# A nanobody interface with a Pseudomonas Rid family hydrolase

The target was a Rid family hydrolase from Pseudomonas: MSIGKCLSHIVVNKGTAYLTGQAPVDRDQGICGRARQVLALIGELLRSADTCEANINFAQLWLKHVVRDFLAMNSVWEEWISHESLPARATVEANLAADSILVDIALQAAID

The starting nanobody, numbered sequentially rather than by an antibody scheme: EVQLVESGGGLVQAGGSLRLSCVASGIDLSKYAMAWYRQPPGNERDWVATIFKDRTNYADSVKGRFTVSRDNAKNTLYLQMNSLEPEDTATYYCWDYYHDIWGQGTLVTVSS

Predicted starting complex, target first:
Amino acid sequence: MSIGKCLSHIVVNKGTAYLTGQAPVDRDQGICGRARQVLALIGELLRSADTCEANINFAQLWLKHVVRDFLAMNSVWEEWISHESLPARATVEANLAADSILVDIALQAAID
Amino acid sequence: EVQLVESGGGLVQAGGSLRLSCVASGIDLSKYAMAWYRQPPGNERDWVATIFKDRTNYADSVKGRFTVSRDNAKNTLYLQMNSLEPEDTATYYCWDYYHDIWGQGTLVTVSS
């Protein structure tokens, strides 16, 4: 994976961490397995910036098949997200960077 | 070991009804997003419906005719199929999004 040569995984500016879009490494799984990988990568990035899921301000979700996968994606999201402080979220359908990608998630979080 | 066993398929006249069952073992169906897929003869598997908790979603081709439900006490997923059409002829599978597990399938044949 060569995305580090043209972008940063995290950008911190004025107390906010901006995370690059995350897509799964193992793309042979169904939507839930893929979503778990993406959210695990996001969690690691949040911790590396000294923040956590409770500080997410906004999340952008892209799904290749929104009608089919929305409820399944939400089942993983609801298990993972902090219910203490729910983020704003937008979920849209898109053709993603590679045909094998079913989900991509980018987000920003406060650092406090 | 997770297993999913479908039943209830058979031959039915156009306009008729069938109810399919999927009995799960090794998992608690109430915790996971579950789906029905179908594979028409000579074609790929197509998504039919998803259930997660009290939420459901359907493919356009079956909306208003099919209803997905579950009985948590029996750990069983159902698909009620009404107003059946010949194009509904397929092998029907239940699917566990979390574990990426398929059942063996049950054949539905709708004659004109």

All structures and binding effects described here were computed, and experiments might show something different.

## CDR3 and the surface around target Arg36

The first mutant combined Phe52→Asp and Thr56→Tyr in CDR2 with Tyr98→Trp in CDR3, and it ranked about level with the starting design. Trp98 kept the tyrosine's backbone hydrogen bond and packing with target Arg36 while also reaching target Ser75, Val76 and Glu79. Asp52 lay against target Leu71 instead of Ser75, position 56 stayed peripheral, and binder Tyr97 lost contact with target Cys32. The starting design remained the parent.

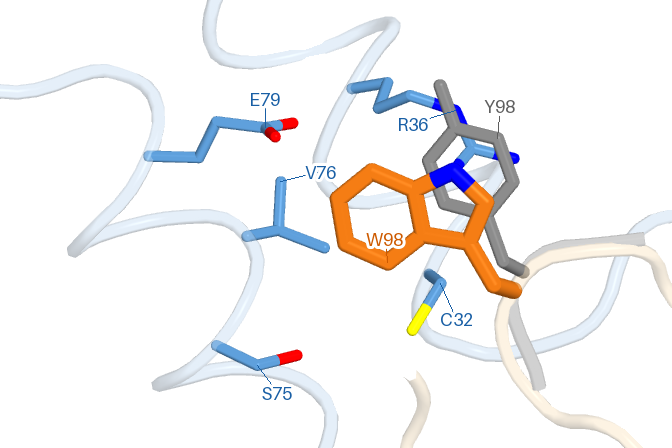
Tyr98→Trp beside target Arg36, Ser75, Val76 and Glu79, with the old side chain in gray, the new one in orange and target residues in blue. Throughout, dashed lines are the polar contacts of just the one model drawn; the text goes by what most predictions agree on, which may be fewer bonds.

Together, Tyr97→Val and Tyr98→Asp were predicted to destabilize the complex severely. In the parent, Tyr97 had covered target Ile31, Cys32 and Ala72, and Tyr98 had rested on target Arg36. The mutant could not be placed reliably, perhaps because losing two adjacent rings removed too much packing surface.

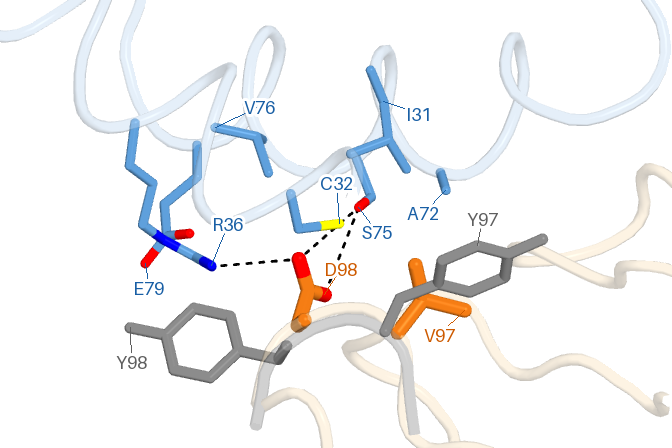
Tyr97→Val and Tyr98→Asp near target Ile31, Cys32, Arg36 and Ala72.

Made alone, Tyr98→Trp was predicted to boost binding, and this mutant became the parent. The hydrogen bond to target Arg36 survived, as it used the binder's backbone, and the larger indole extended the packing from Arg36 to target Val76 and Glu79. That added coverage probably explained the gain. By inference, one or both CDR2 changes in the first mutant had cancelled it.

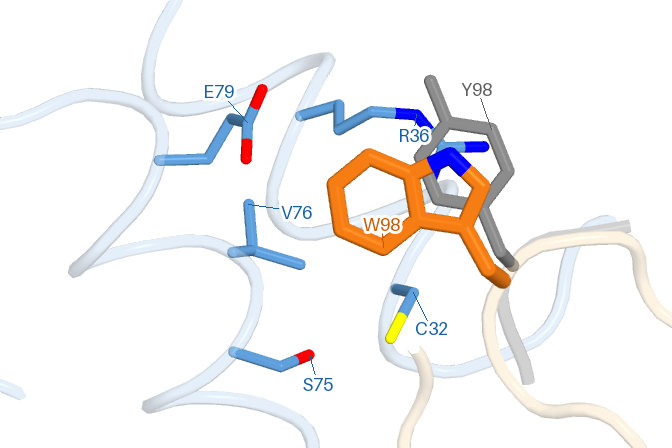
Tyr98→Trp with target Arg36, Val76 and Glu79.

## The target helix from Leu71 to Glu78

A mutant carrying Ala33→Val in CDR1 and Phe52→Tyr ranked far lower than the parent. Both new side chains added contact with target Leu71, Tyr52 donated a hydrogen bond to target Glu78, and binder Trp98 reached target Ser75. Only the contact of binder Tyr97 with target Cys32 disappeared, so the contacts did not explain so large a decline.

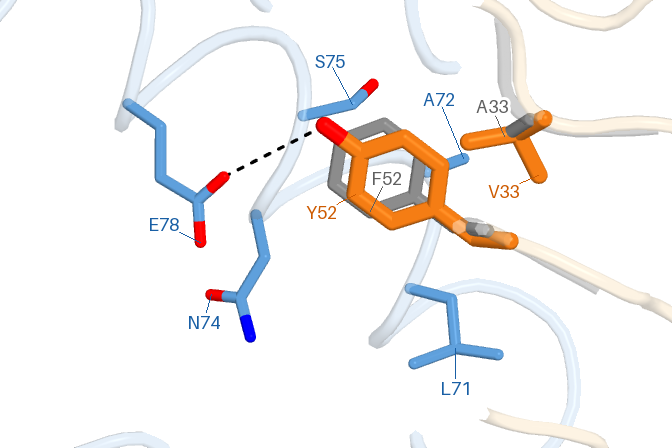
Ala33→Val and Phe52→Tyr facing target Leu71, Ala72, Ser75 and Glu78.

The single change Thr50→Trp was expected to hurt badly. The compact threonine had fitted against target Leu71, and no dependable bound structure emerged with tryptophan. The likeliest reading was that this site had no room for an indole.

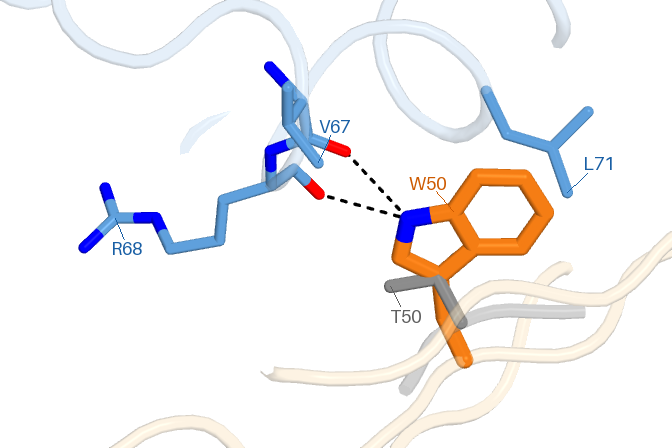
Thr50→Trp near target Val67, Arg68 and Leu71.

With Phe52→Leu, Lys53→Leu and Trp98→Tyr, the nanobody was expected to be a much weaker binder. Its position on the target became uncertain. The changes removed a ring from target Ser75, eliminated the positive charge that had paired with target Glu78, and undid the earlier gain at position 98. Each was a plausible cost, though their shares could not be separated.

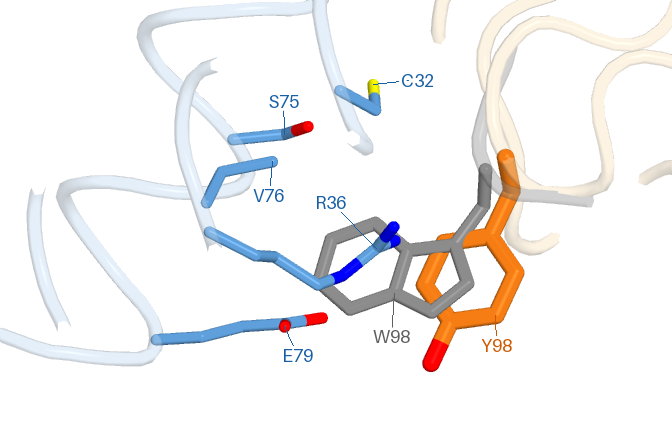
Trp98→Tyr beside target Arg36, Val76 and Glu79.

Pairing Phe52→Gly with Asp100→Phe was predicted to diminish binding sharply, and it yielded no trustworthy model of the complex. Glycine left no side chain to cover target Ser75, while a phenyl ring could not reproduce the aspartate's hydrogen bond to the backbone of target Gly30. Either loss might have mattered.

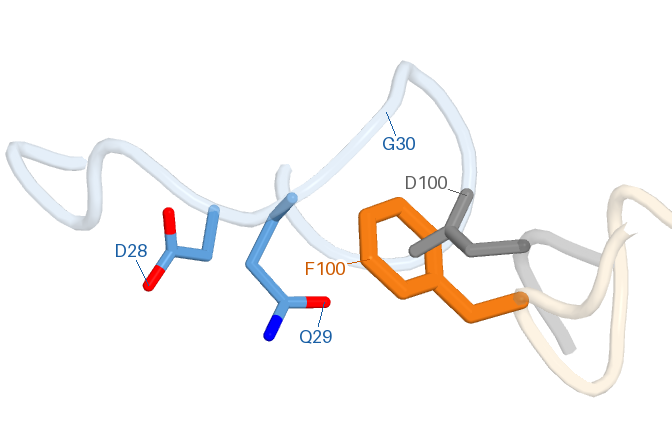
Asp100→Phe next to target Asp28, Gln29 and Gly30.

Ala33→Ile, on its own, ranked far lower. The alanine methyl had met target Ala72, and contact between two such short side chains implied closely spaced backbones. A branched isoleucine probably held the surfaces apart, although the mutant's structure was too uncertain to show this. Similar crowding could have affected the earlier Val33 mutant.

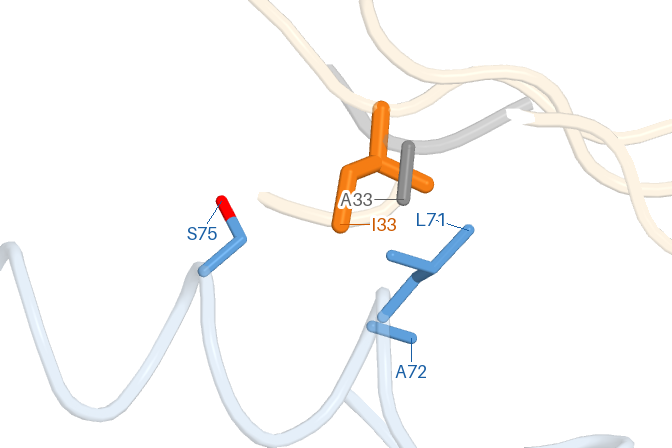
Ala33→Ile opposite target Leu71, Ala72 and Ser75.

## CDR2 on the helix and CDR3 near target Cys32

The combination of Phe52→Trp, Arg55→Met and Tyr97→Asn was predicted to stabilize the complex and was carried forward. Where Phe52 had touched only target Ser75, Trp52 spread over Leu71, Asn74, Ser75 and Glu78. Met55 preserved the arginine's packing against target Leu71 without its charge, and binder Asn57 gained packing against target Val67.

In the same mutant, Asn97 gave up the tyrosine's packing with target Ile31 and Ala72 and its hydrogen bond to the backbone of target Arg68. Its amide instead bonded to the backbones of target Ile31 and Cys32, while binder Asp100 lost its bond to target Gly30. Broader helix coverage and the new polar contacts were both plausible benefits, but no change could be credited alone.

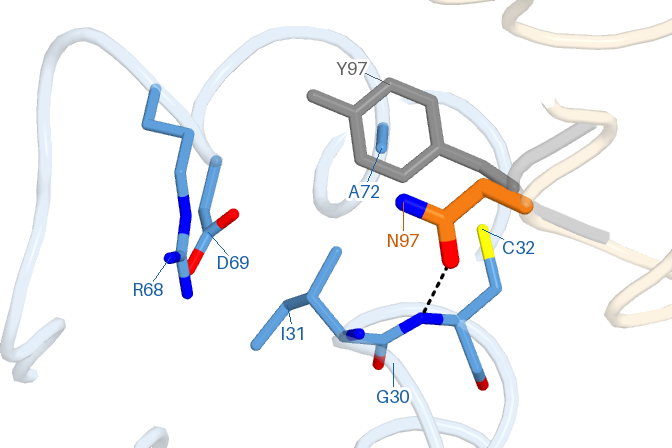
Tyr97→Asn among target Ile31, Cys32, Arg68 and Ala72.

Ala33→Glu with Tyr58→Lys was expected to hurt greatly. Tyr58 had only grazed target Val67, whereas Ala33 had sat directly against target Ala72. With no reliable structure to inspect, suspicion fell mainly on the glutamate, which brought length and charge to an apparently tight, nonpolar contact.

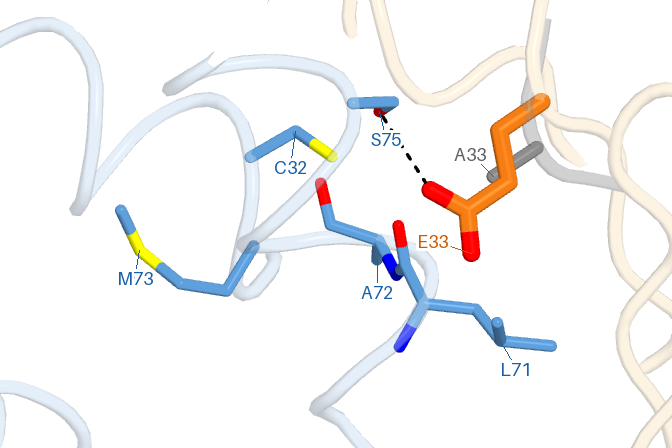
Ala33→Glu near target Cys32, Leu71, Ala72 and Ser75.

Lengthening an amide side chain, Asn57→Gln, left predicted binding essentially unchanged. Gln57 lost the hydrogen bond to the backbone of target Val67 but still leaned on that residue and also reached target Leu71. The extra packing seemed to balance the lost bond, and the parent kept Asn57.

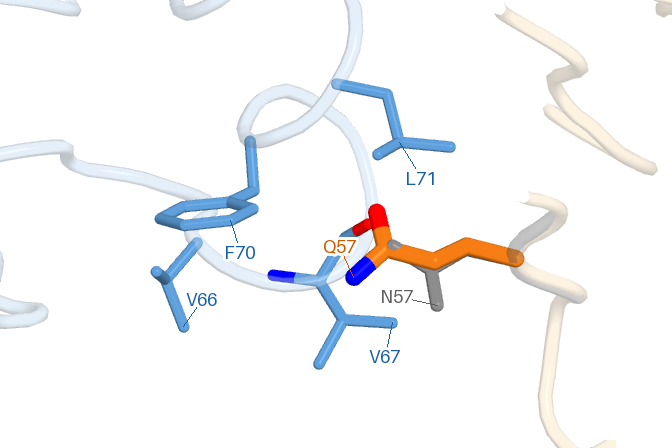
Asn57→Gln with target Val67, Phe70 and Leu71.

## Binder position 98 and the contacts along the helix

Trp98→Leu was predicted to diminish binding. Leucine still touched target Arg36, but the backbone hydrogen bond to it was gone, as was the packing with target Val76 and Glu79. Hydrophobicity alone appeared insufficient here, where a broad, flat ring could span the two helical segments.

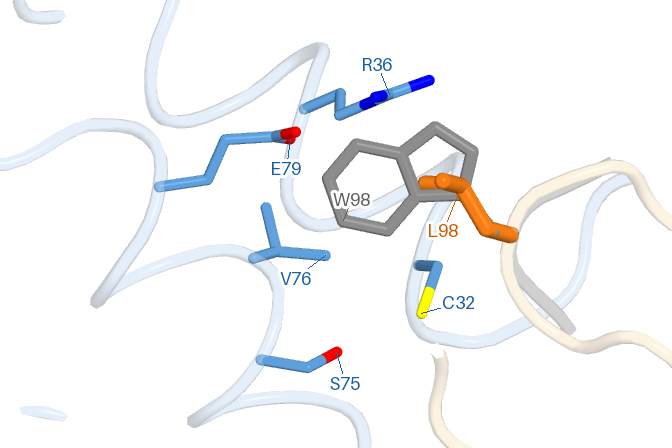
Trp98→Leu between target Arg36, Val76 and Glu79.

The mutant bearing Trp52→Leu, Trp95→Thr and Trp98→Tyr ranked lower. Leu52 retained only target Leu71, and Thr95 no longer reached target Gly30. Tyr98 stayed against target Arg36 and Val76 and formed a hydrogen bond to Glu79. Elsewhere, binder Lys53 lost its salt bridge to target Glu78 and binder Asn97 let go of target Cys32, suggesting that the large rings had also helped to seat their neighbors.

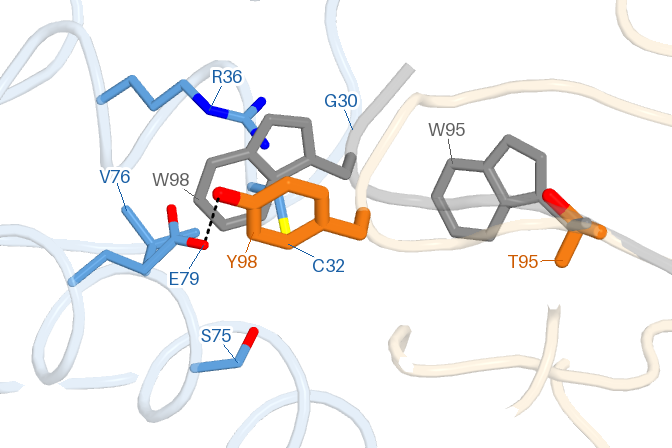
Trp95→Thr and Trp98→Tyr with target Gly30, Arg36, Val76 and Glu79.

Ala33→Ser together with the reversion Met55→Arg was expected to give a weaker binder. Ser33 still met target Ala72 and Arg55 still met target Leu71, so the contacts offered no explanation. One possibility was the cost of stripping water from more polar groups beside these nonpolar residues.

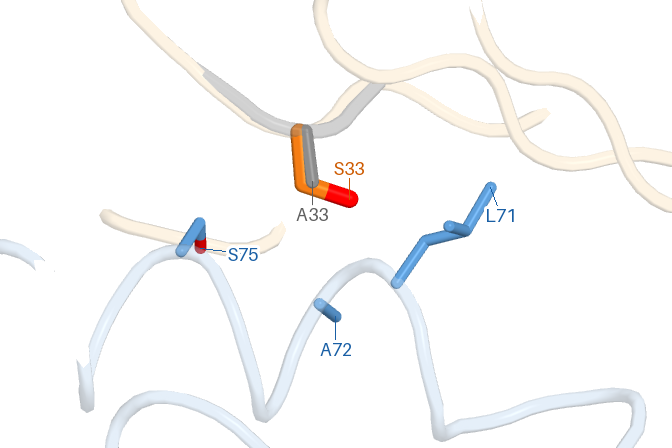
Ala33→Ser facing target Leu71, Ala72 and Ser75.

## Binder position 97 and the rim of the interface

Trp52→Asn, Met55→Arg and Asn97→Trp were jointly predicted to destabilize the complex greatly. No convincing bound arrangement was found. The changes took a broad ring away from the target helix and put another where a small amide had bonded to the backbones of target Ile31 and Cys32, so lost packing and new crowding were both possible.

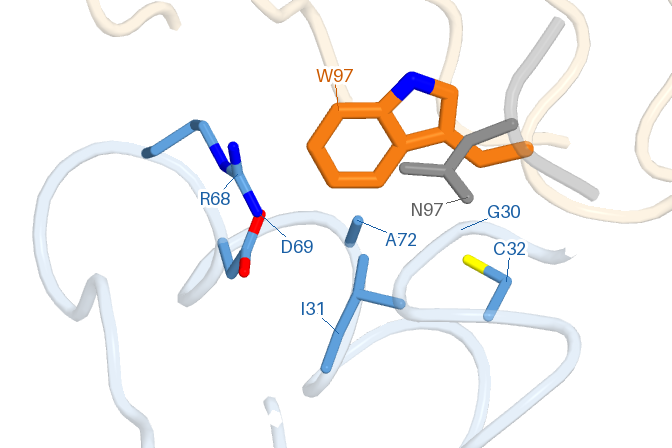
Asn97→Trp near target Gly30, Ile31, Cys32 and Ala72.

Combining Trp52→Asn, Asn97→Phe and Trp98→Phe gave a mutant that ranked far lower. Asn52 bonded to the backbone of target Leu71 but left Asn74, Ser75 and Glu78. Phe97 replaced hydrogen bonds with packing against target Ile31, Cys32 and Ala72, and Phe98 kept its backbone bond while its packing shrank to target Val76. Binder Thr50 gained a bond to the backbone of target Arg68, but binder Trp95 lost target Gly30. The new contacts apparently could not replace those of the two indoles.

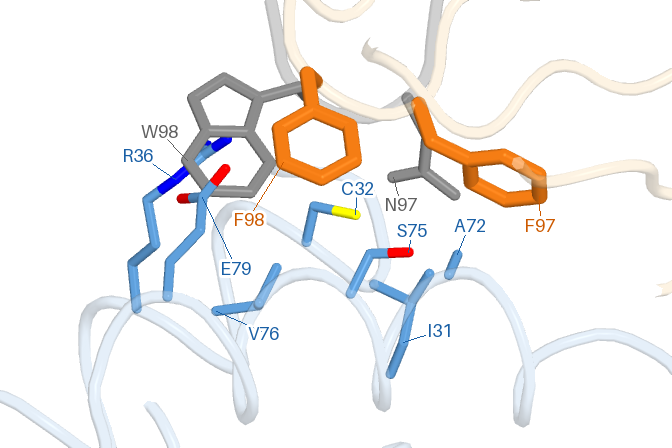
Asn97→Phe and Trp98→Phe with target Ile31, Cys32, Arg36, Ala72 and Val76.

Tyr58→Asn with Asn97→Thr was expected to help, and both changes entered the parent. Position 58 remained at the fringe of target Val67. Thr97 gave up the bonds to the backbones of target Ile31 and Cys32 and settled against target Ala72, a partner suited to its methyl group. These contacts did not readily explain the gain or identify its source, but they suggested that the asparagine's hydrogen bonds were dispensable.

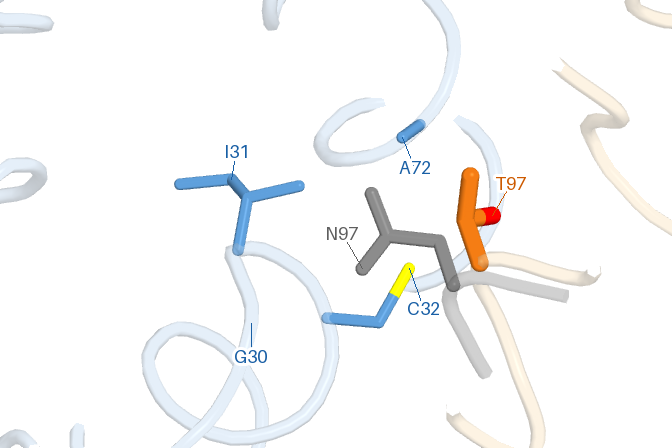
Asn97→Thr beside target Ile31, Cys32 and Ala72.

The charge reversal Asp100→Lys was predicted to diminish binding steeply. Aspartate had only brushed target Gln29 and Gly30; lysine lay against Gln29, and binder Trp95 lost its contact with target Gly30. The longer, positive side chain may have disturbed the approach of CDR3 to this target loop, though the shift in contacts was small for such a penalty.

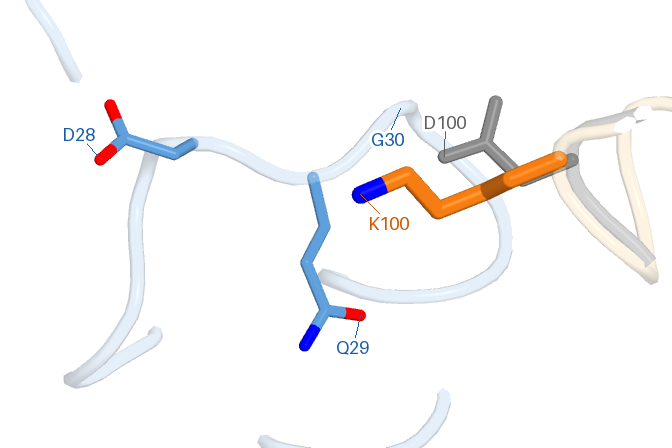
Asp100→Lys at target Asp28, Gln29 and Gly30.

A mutant with Ala33→Ser, Ile51→Gln and Asn57→Arg ranked lower than the parent. Ser33 kept target Ala72, and position 51 stayed marginal to target Leu71. Arg57 traded the hydrogen bond and packing at target Val67 for contact with Phe70 and Leu71, while binder Trp52 lost target Leu71. The arginine may have competed with the indole, but Ser33 had also appeared in an earlier mutant that ranked lower.

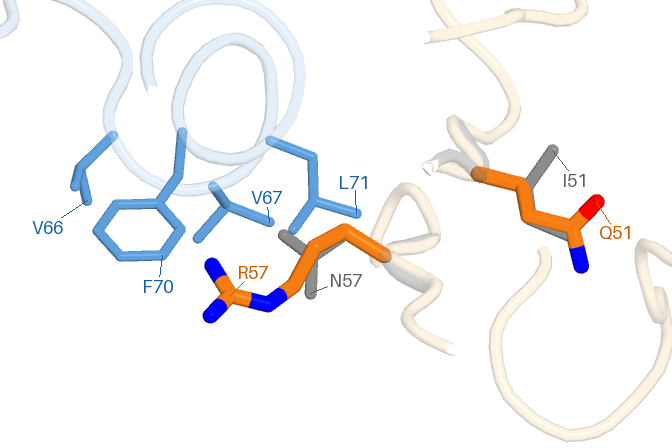
Ile51→Gln and Asn57→Arg near target Val67, Phe70 and Leu71.

## The interface as a whole

The best design carried Phe52→Trp, Arg55→Met, Tyr58→Asn, Tyr97→Thr and Tyr98→Trp. It ranked far higher than the starting nanobody, and its interface was modelled with confidence.

Its sequence: EVQLVESGGGLVQAGGSLRLSCVASGIDLSKYAMAWYRQPPGNERDWVATIWKDMTNNADSVKGRFTVSRDNAKNTLYLQMNSLEPEDTATYYCWDTWHDIWGQGTLVTVSS

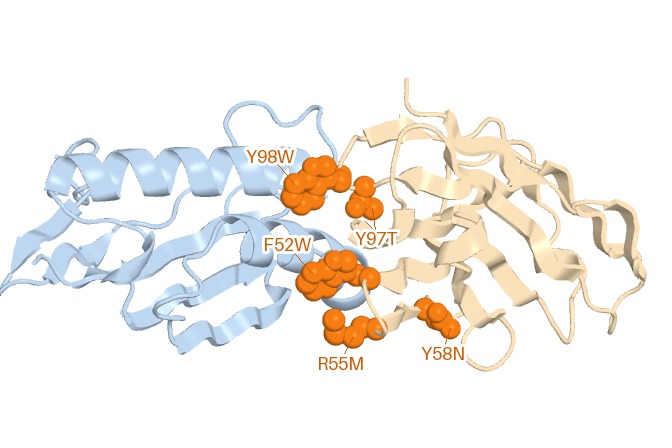
The whole final complex, with the target in pale blue, the binder in pale orange and the side chains that differ from the start as orange spheres.

The predictions favored two broad aromatic side chains on the target's helical surface. Binder Trp98, whose benefit was isolated, covered target Ser75, Val76 and Glu79 and bonded through its backbone to Arg36. Binder Trp52, supported only by combined changes, covered target Leu71, Asn74, Ser75 and Glu78. Compact residues suited the closer approaches, with binder Ala33 and Thr97 against target Ala72 and binder Thr50 against target Leu71.

Around this center, the favored design paired the positive charge of Lys53 with target Glu78 and laid the uncharged Met55 on target Leu71. An amide at binder position 57, either asparagine or glutamine, met target Val67. Binder Trp47 rested on target Val67 and Arg68, and binder Trp95 on target Gly30.

The predictions argued most directly against bulk at binder positions 33 and 50, a smaller side chain at 98 and lysine in place of Asp100. Less directly, they disfavored polar residues at 33 and smaller ones at 52. Added contacts alone did not ensure a higher rank: the preferred binder was large where the target offered surface to cover and small where the two proteins came close.